# Shaping an antibody Fv against a Chloroflexota acyl-CoA thioesterase

The binder covers a surface of strands and loops on an acyl-CoA thioesterase from Chloroflexota. Tyrosine and proline rings lie there among arginines, beside a loop rich in acidic residues.

Target sequence: MSKYRFYHPIEVRYGDLDPQGHVNNARYLTYMEQARVGYLRRVGLWDGRSFLDIGIIIAEARVTFKRPIHLGQPVRVGVRIPKLGNKSFRMTYRIEDAETGDLLAEGETVQVCYDYHTGQTTPIPEAWRVKIAAFEGIPPREG

Starting Fv: VH: QVQLVQSGAEVKKPGASVKVSCKAFGYTFSTRPMHWVRQAPGQGLEWVGWIKLKEDKTNYAQKFQGRVTMTRDTSISTAYMELSRLRSDDTAVYYCARRRSSSPFDIIWGQGTMVTVSS VL: DIQMTQSPSSVSASVGDRVTIACRASESVDFWLNWYQQRPGKAPQLLIYAMNNLASGVPSRFSGSGSGTDFTLTINSLQPEDFATYYCQQNFDFIWTFGGGTKLEIK

Folding the sequences together gives this model.
């Protein structure tokens, strides 16, 4: 069984393609972003109303390309948080064919908790720790 | 438009094998897997497995492991499902089904092939 | 293996009625749950994919809801063409697992 408990569906659109008919490499980051936002909503970390309440910024992004993605391909992006730091946490991504499970790409981002009203980084809020730990089945603090 | 046309009805005795064909007609060639689903008279749908049409890879339901073999002939756009050591409870309509290449959310079904297993 | 339990096994209803059909998975399938409609003597047709998305050409009187293990198909204001058998199907683990079906009959 995969360790991923959340998969976000991706509609591959004609405009995502390069001239060879494959999804452009930069679009993989867009797919990961869509899935990350879906994860935040699913876990109850963001209600979808104010962008100032999203509470994170991205410090790093990494994509490892395995297979090209084609128009009409059923794509989904798994997202998980394997552990929580003090102010930051890593998300891992699995971009896969939703019908066959074929691995298309892997990804990783580092998120830093951030208060957009003050412009300052913050510790991971307690409400976030509780919700992420419950969803992922991990300790809310280093364990 | 892509259409899936299956071979005709078959009557078999217990212990025999049956091979059902599913030929794709139309312009668009697809890399999507071909699924096989069966339905016994008056019963629900049962997934048999899938075969990738461009790769030599299959995924069979556990119940059919060891009795089913799925193959394809890409030169004539045809997929096959062979079921061996037939018994009376294999009597069913067998469908092939595939996702459309241009739409990830549409599924094309063959018309079904009745396989009857009786002594 | 993931098992799908569908209820009721049959339901009698009149044109214009609202009908709900339940589907339960033995373990979470997230929202990777589809619904199919099958008329007598015909192949099944996809009705709803990924829990609540209508397939092409499906009327808006059909809707899906749920997540995880518990899912519902709702048909508002039944039409004569809606009398058929309905199947839920999960595809979270790259195989297709169908529920036992619900036969919707005219009263």
């Amino acid at each position: 069984m995969s360790k991923y408990r959340f998969y976000h569906p991706i509609e591959v659109r004609y405009g995502d393609l390069d001239p060879q008919g494959h999804v452009n490499n930069a679009r993989y980051l867009t797919y990961m972003e869509q899935a990350r936002v879906g994860y935040l909503r699913r876990v109850g970390l963001w209600d979808g109303r104010s962008f100032l309440d999203i509470g994170i910024i991205i410090a790093e992004a990494r994509v490892t390309f395995k297979r090209p993605i084609h128009l009409g391909q059923p794509v989904r992006v798994g997202v998980r948080i394997p552990k929580l730091g003090n102010k930051s946490f890593r998300m891992t991504y699995r971009i896969e064919d939703a019908e066959t499970g074929d691995l298309l790409a892997e990804g990783e981002t580092v998120q830093v908790c951030y208060d957009y009203h003050t412009g300052q980084t913050t510790p991971i809020p307690e409400a976030w720790r509780v919700k992420i730990a419950a969803f992922e089945g991990i300790p809310p603090r280093e364990g | 438009q892509v259409q899936l046309v299956q071979s005709g009805a078959e009557v078999k005795k217990p212990g025999a094998s049956v091979k059902v064909s599913c030929k794709a007609f139309g312009y668009t060639f697809s890399t999507r897997p071909m699924h096989w689903v069966r339905q016994a008279p008056g019963q629900g749908l049962e997934w048999v497995g899938w075969i990738k049409l461009k790769e030599d890879k299959t995924n069979y339901a556990q119940k059919f492991q060891g009795r089913v073999t799925m193959t394809r002939d890409t030169s004539i756009s045809t997929a096959y499902m062979e079921l061996s050591r037939l018994r009376s409870d294999d009597t069913a309509v067998y469908y092939c089904a595939r996702r459309r290449s241009s739409s990830p959310f549409d599924i094309i079904w063959g018309q079904g092939t009745m396989v009857t297993v009786s002594s | 293996d993931i098992q799908m339990t569908q209820s009721p096994s049959s339901v009698s209803a009149s044109v214009g009625d609202r009908v709900t059909i339940a589907c339960r998975a033995s373990e979470s399938v997230d929202f990777w749950l589809n619904w199919y409609q099958q008329r007598p003597g015909k192949a099944p047709q996809l009705l709803i994919y990924a829990m609540n998305n209508l397939a092409s050409g499906v009327p808006s009187r059909f809707s899906g809801s749920g997540s995880g293990t518990d899912f519902t198909l709702t048909i508002n204001s039944l039409q004569p063409e809606d009398f058929a058998t309905y199947y839920c199907q999960q595809n979270f683990d790259f195989i297709w697992t169908f529920g036992g079906g619900t036969k919707l009959e005219i009263k």

The structures and binding effects described here are model predictions, and experiments might show something different. Numbering runs sequentially along each chain, without an antibody numbering scheme. Binder residues are marked heavy or light, and all others belong to the target. Each step changes the incumbent, the best design so far, and is compared with it.

## 1. Heavy P33L

Q: Heavy P33, in CDR-H1, rests against E99 and T100 of the acidic loop. What does leucine do here?

A: The modelled interface holds about level, so the starting design remains the incumbent. Leucine touches the same residues, which suggests that its extra bulk finds little to do.

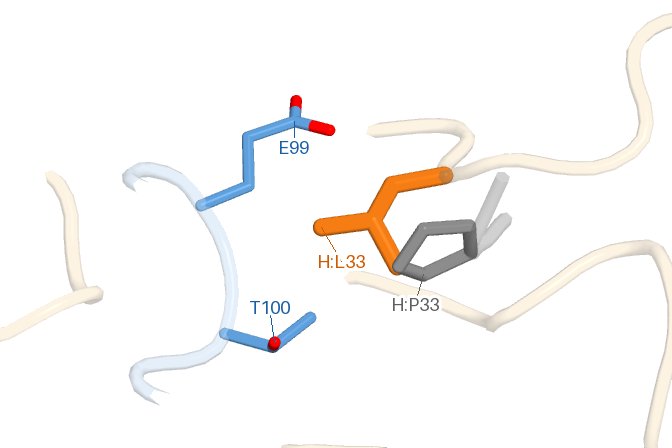
Heavy P33L is shown beside E99 and T100, with the old side chain gray, the new one orange and target residues blue. In every panel, a dashed line is a polar contact in that particular model; the discussion ignores those that don't recur across predictions.

## 2. Heavy R99K and light D30A

Q: Heavy R99, in CDR-H3, touches P74 and forms a salt bridge with E99. Light D30, in CDR-L1, pairs with R42 and hydrogen-bonds to the Y7 backbone. How do lysine and alanine, respectively, fare?

A: The pair underperforms in silico. Lysine touches E99 without a salt bridge, and alanine makes no lasting contact. Lost polar interactions are a likely cause, though this step cannot divide the blame.

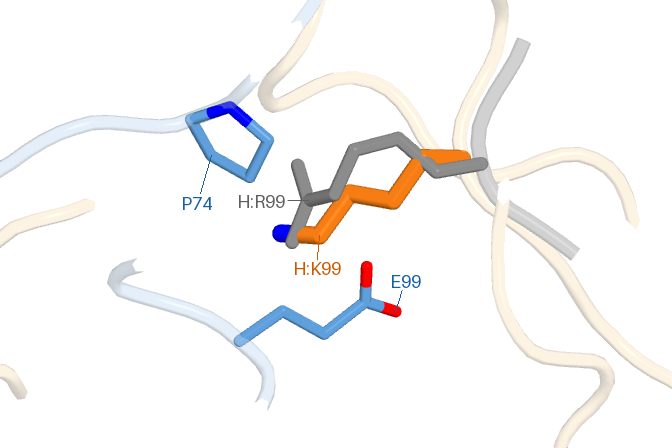
Heavy R99K is shown with P74 and E99.

## 3. Light F94Y

Q: Light F94, in CDR-L3, lies against R76, E96 and the stretch from A98 to G101. What follows when its ring gains a hydroxyl?

A: The modelled interface improves, and light F94Y is carried forward. Tyrosine hydrogen-bonds to E96 and stays against E96, T100 and G101. Giving the carboxylate a donor probably outweighs the ring contacts that lapse.

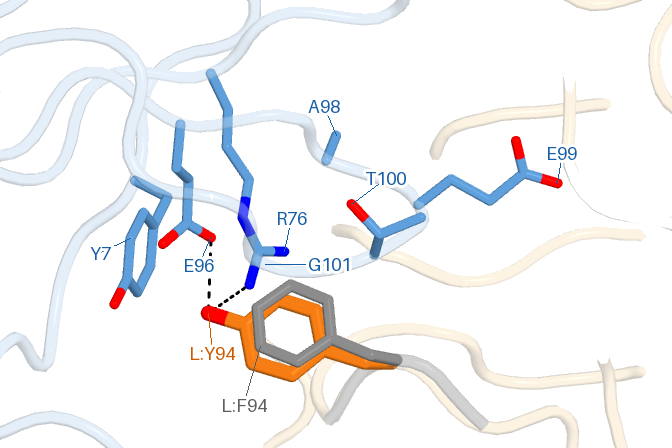
Light F94Y is shown with R76, E96 and the loop from A98 to G101.

## 4. Heavy R32M and light D30I

Q: Heavy R32, in CDR-H1, touches P74 and forms salt bridges with D97 and E99, while light D30 pairs with R42. What if they become methionine and isoleucine?

A: The modelled interface deteriorates. Methionine has no stable partner, and isoleucine meets F6 instead of R42. That nonpolar contact seems too little to replace the charge pairs, but either change could be responsible.

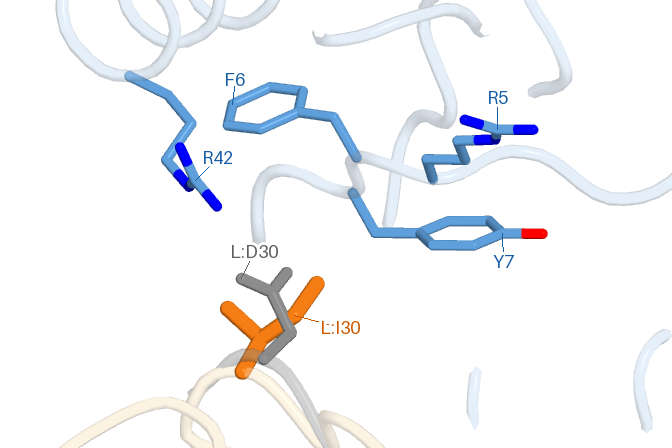
Light D30I is shown with R5, F6, Y7 and R42.

## 5. Heavy R99Q and light Y94F

Q: Heavy R99 forms a salt bridge with E99. Light Y94 hydrogen-bonds to E96 and touches T100 and G101. What comes of glutamine at the first site and a return to phenylalanine at the second?

A: The result is roughly a tie in silico, and the incumbent stays. Glutamine hydrogen-bonds to the G72 backbone, while phenylalanine trades the E96 bond for its earlier contacts. Given step 3, glutamine may be offsetting the lost hydroxyl, though it is not tested alone.

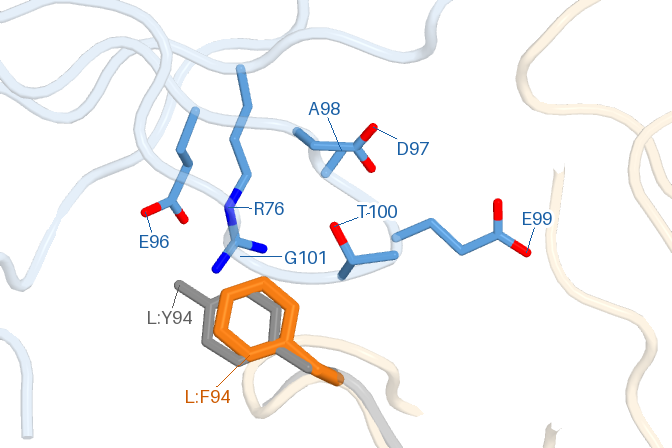
Light Y94F is shown with R76 and residues E96 to G101.

## 6. Heavy P104I

Q: Heavy P104, in CDR-H3, sits against G72. How does isoleucine compare?

A: It outperforms proline in silico and joins the incumbent. Isoleucine reaches P74 and A98, whose nonpolar side chains plausibly suit a branched hydrocarbon. Removing proline may also let the binder's loop settle differently.

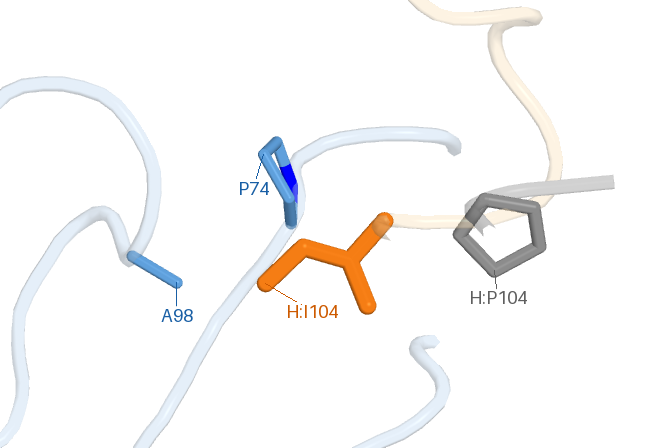
Heavy P104I is shown with P74 and A98, the old binder laid onto the new pose.

## 7. Light D30V and light F92L

Q: Light D30 pairs with R42. Light F92, in CDR-L3, leans on Y7 and hydrogen-bonds to R76 through its own backbone. What happens with valine and leucine, respectively?

A: The modelled interface deteriorates sharply. Valine only grazes R42, and leucine keeps the backbone bond but leaves Y7. Heavy I104 also loses P74 and A98, so the disturbance appears to spread beyond the changed sites.

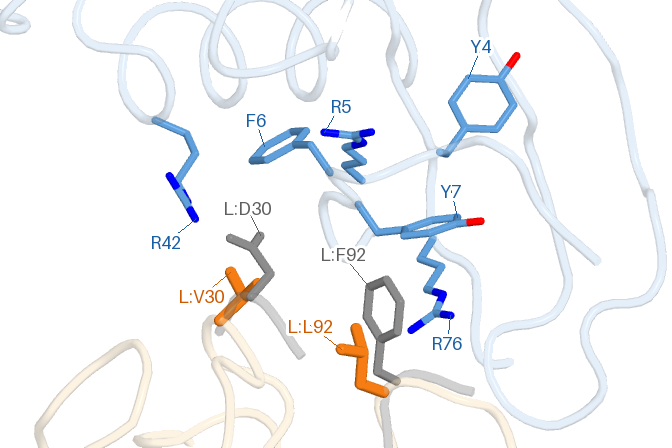
Light F92L and light D30V are shown with residues Y4 to Y7, R42 and R76.

## 8. Light F92L

Q: Light F92 meets Y7 with its ring and R76 with its backbone. What does leucine do as the only change?

A: This design underperforms the incumbent in silico. Leucine keeps those contacts, but heavy I104 loses A98 and heavy R99 fits less closely against E99. A flat ring may seat the binder better on Y7. The larger drop in step 7 suggests that light D30V adds its own cost there.

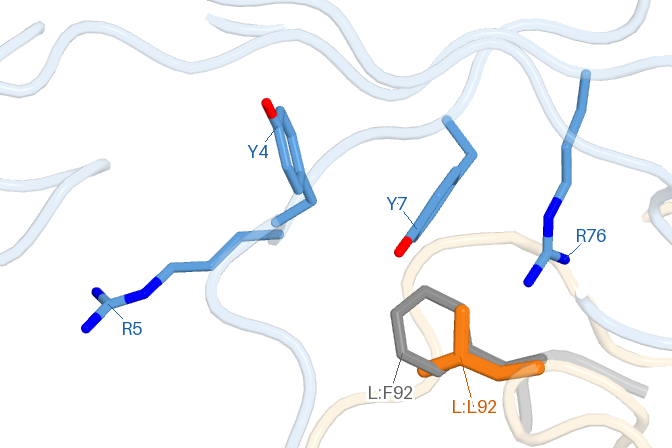
Light F92L is shown with Y4, R5, Y7 and R76.

## 9. Light Y94K

Q: In the incumbent, light Y94 hydrogen-bonds to E96 and also contacts M1, E99, T100 and G101. How does lysine fare in its place?

A: With lysine, the modelled interface deteriorates. It forms a salt bridge with E96 and still touches T100 and G101, but its positive charge lies near the target's R76 and R94. Repulsion and the missing ring probably outweigh the new pairing.

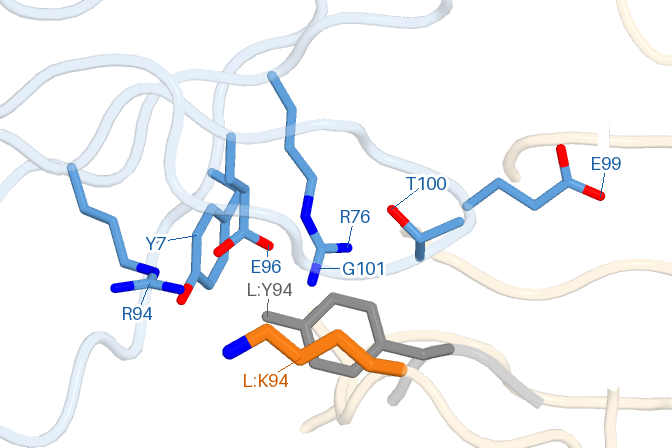
Light Y94K is shown with the target's R76, R94, E96, T100 and G101.

## 10. Light Y94G

Q: Light Y94 bonds to E96 and covers the loop from E99 to G101. What is the effect of glycine, which has no side chain?

A: Glycine underperforms in silico. It merely brushes E99 and T100, and the E96 bond is gone. The likely cost is lost surface contact, perhaps along with a floppier CDR-L3.

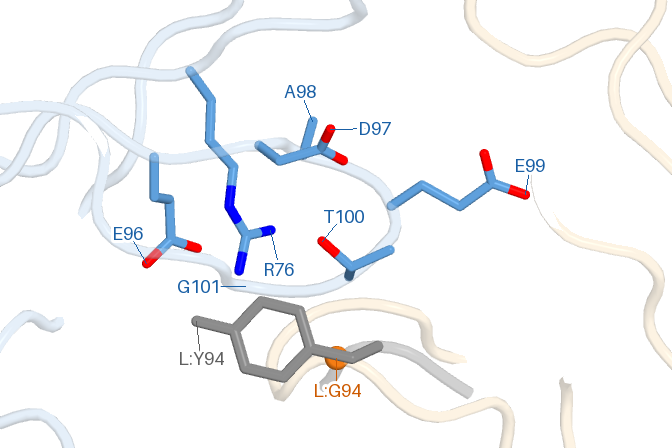
Light Y94G is shown with R76 and residues E96 to G101.

## 11. Heavy P33V and light W32E

Q: Heavy P33 touches E99 and T100. Light W32, in CDR-L1, nestles among Y7, P9, R76 and A98 and hydrogen-bonds to the Y7 backbone. What if they become valine and glutamate?

A: The design underperforms by a wide margin in silico. Glutamate makes only a salt bridge with R76, valine touches E99, and heavy R32 loses its bridges to D97 and E99. Removing the broad indole ring is the likeliest cause, although neither change is isolated.

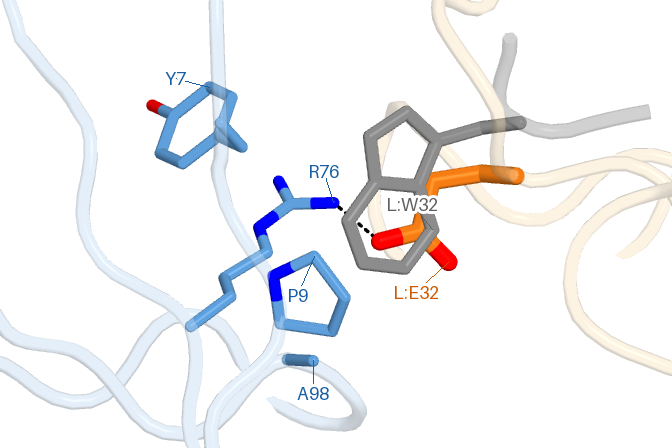
Light W32E is shown with Y7, P9, R76 and A98.

## 12. Heavy S101K and light D30Y

Q: Heavy S101, in CDR-H3, just reaches G72, and light D30 pairs with R42. What do lysine and tyrosine, respectively, bring?

A: A large deterioration of the modelled interface follows. Lysine likewise only skims G72. Tyrosine lies against R5 and bonds to its backbone, but the R42 bridge disappears and heavy I104 loses A98. The missing bridge may matter most, though a cost from lysine cannot be excluded.

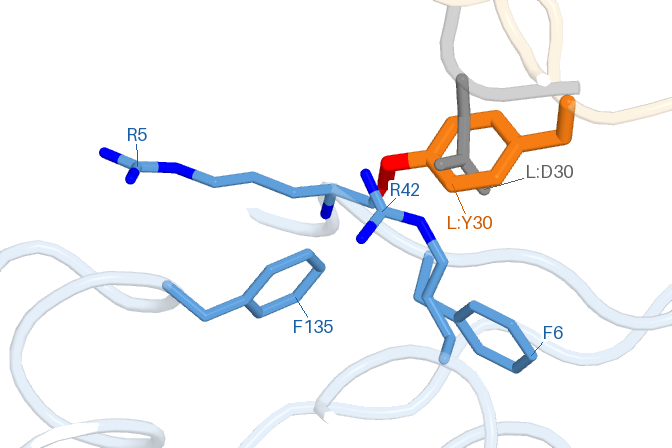
Light D30Y is shown with R5, F6, R42 and F135.

## 13. Heavy P33S and light Y94G

Q: Heavy P33 and light Y94 both contact E99 and T100, and the tyrosine also bonds to E96. What results from serine and glycine at these sites?

A: In silico, the pair underperforms severely. The binder cannot be placed reliably, so there are no contacts to explain the result. The drop exceeds that for glycine alone, suggesting that a small polar residue at heavy 33 adds harm in this setting.

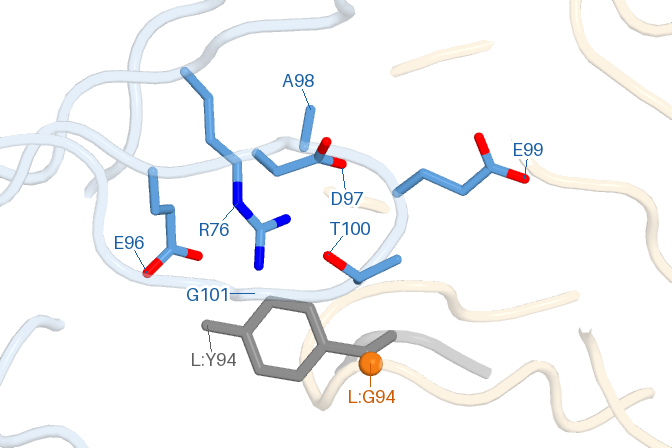
Light Y94G is shown near R76, E96 and the stretch from D97 to G101.

## 14. Light F92Y

Q: Light F92 rests on Y7, with its backbone bonded to R76. What does a hydroxyl do on this ring?

A: The modelled interface deteriorates. Tyrosine preserves those contacts and adds a hydrogen bond to the Y4 backbone, while heavy I104 loses A98. The contacts do not clearly explain the decline, though accommodating the hydroxyl might shift the binder.

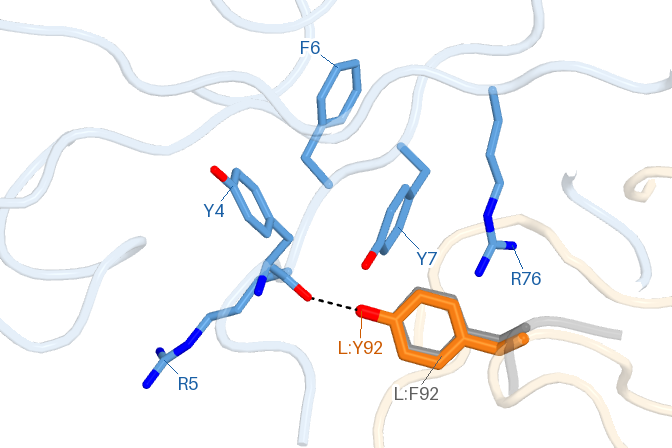
Light F92Y is shown with residues Y4 to Y7 and R76.

## 15. Heavy R99T

Q: Heavy R99 lies along P74 and E99 and forms a salt bridge with the latter. How does the shorter, neutral threonine compare?

A: It performs about equally in silico, so the incumbent keeps arginine. Threonine hardly reaches E99. The salt bridge therefore seems to add little net benefit, which points toward light D30A as the costlier change in step 2.

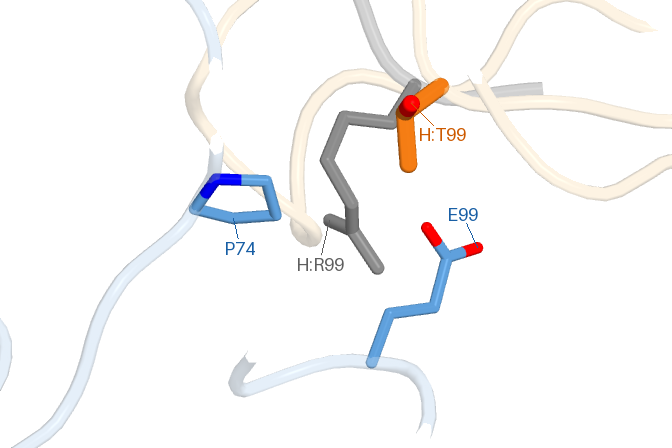
Heavy R99T is shown with P74 and E99.

## 16. Heavy T31Y and heavy P33V

Q: In CDR-H1, heavy T31 has no persistent target contact, while heavy P33 touches E99 and T100. What happens with tyrosine and valine, respectively?

A: The modelled interface improves, and both changes enter the incumbent. Tyrosine hydrogen-bonds to H70 and lies against H70 and Q73. Valine touches E99 and bonds to it through its backbone, plausibly using the amide hydrogen that proline lacks. These gains appear to outweigh heavy R32 losing P74, D97 and E99, but neither change can take sole credit.

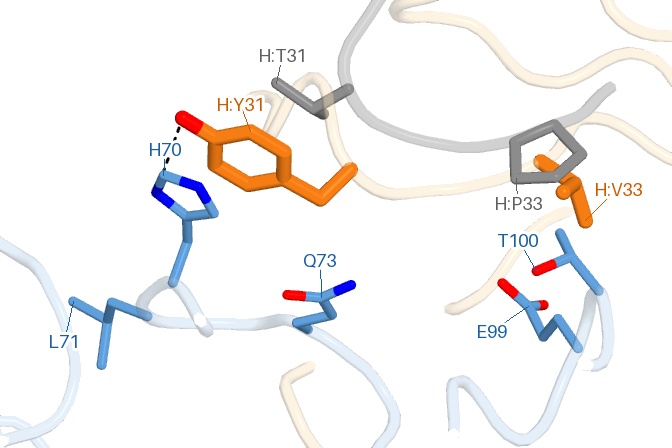
Heavy T31Y and heavy P33V are shown with H70, L71, Q73, E99 and T100.

## The resulting design

The best design overall comes from step 16 and carries heavy T31Y, heavy P33V, heavy P104I and light F94Y. It far outperforms the starting Fv in silico, and its interface is predicted with confidence.

Final Fv: VH: QVQLVQSGAEVKKPGASVKVSCKAFGYTFSYRVMHWVRQAPGQGLEWVGWIKLKEDKTNYAQKFQGRVTMTRDTSISTAYMELSRLRSDDTAVYYCARRRSSSIFDIIWGQGTMVTVSS VL: DIQMTQSPSSVSASVGDRVTIACRASESVDFWLNWYQQRPGKAPQLLIYAMNNLASGVPSRFSGSGSGTDFTLTINSLQPEDFATYYCQQNFDYIWTFGGGTKLEIK

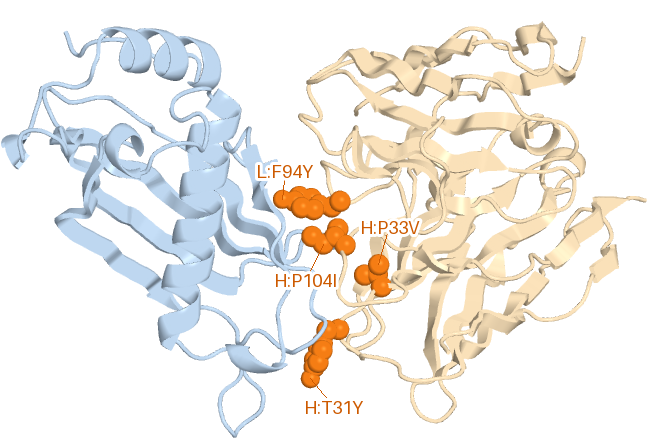
The whole final complex is shown with the target pale blue, the binder pale orange and the side chains that differ from the start as orange spheres.

## What this target wants from a binder

On the light chain, the predictions favor aromatic rings: tryptophan at light 32 against Y7, P9 and R76, phenylalanine at light 92 against Y7, and tyrosine at light 94 to cover the acidic loop and bond to E96. They also favor aspartate at light 30, opposite R42. The evidence for light 30 and light 32 comes from paired changes.

On the heavy chain, they favor a branched nonpolar side chain at heavy 104, against P9, P74 and A98. Tyrosine at heavy 31 and valine at heavy 33 are favored together, reaching H70 and E99. The salt bridges of heavy R32 and heavy R99 appear dispensable. Heavy W50 touches T100, heavy K52 and heavy K57 pair with D102, and heavy E55 pairs with R67, but no step tests these positions.

The predictions argue against removing the light-chain rings or the charge at light 30, placing lysine at light 94 near the target's arginines, and combining serine at heavy 33 with glycine at light 94. A new hydrogen bond is no guarantee of better predicted binding: the same added hydroxyl helps at light 94 and hurts at light 92.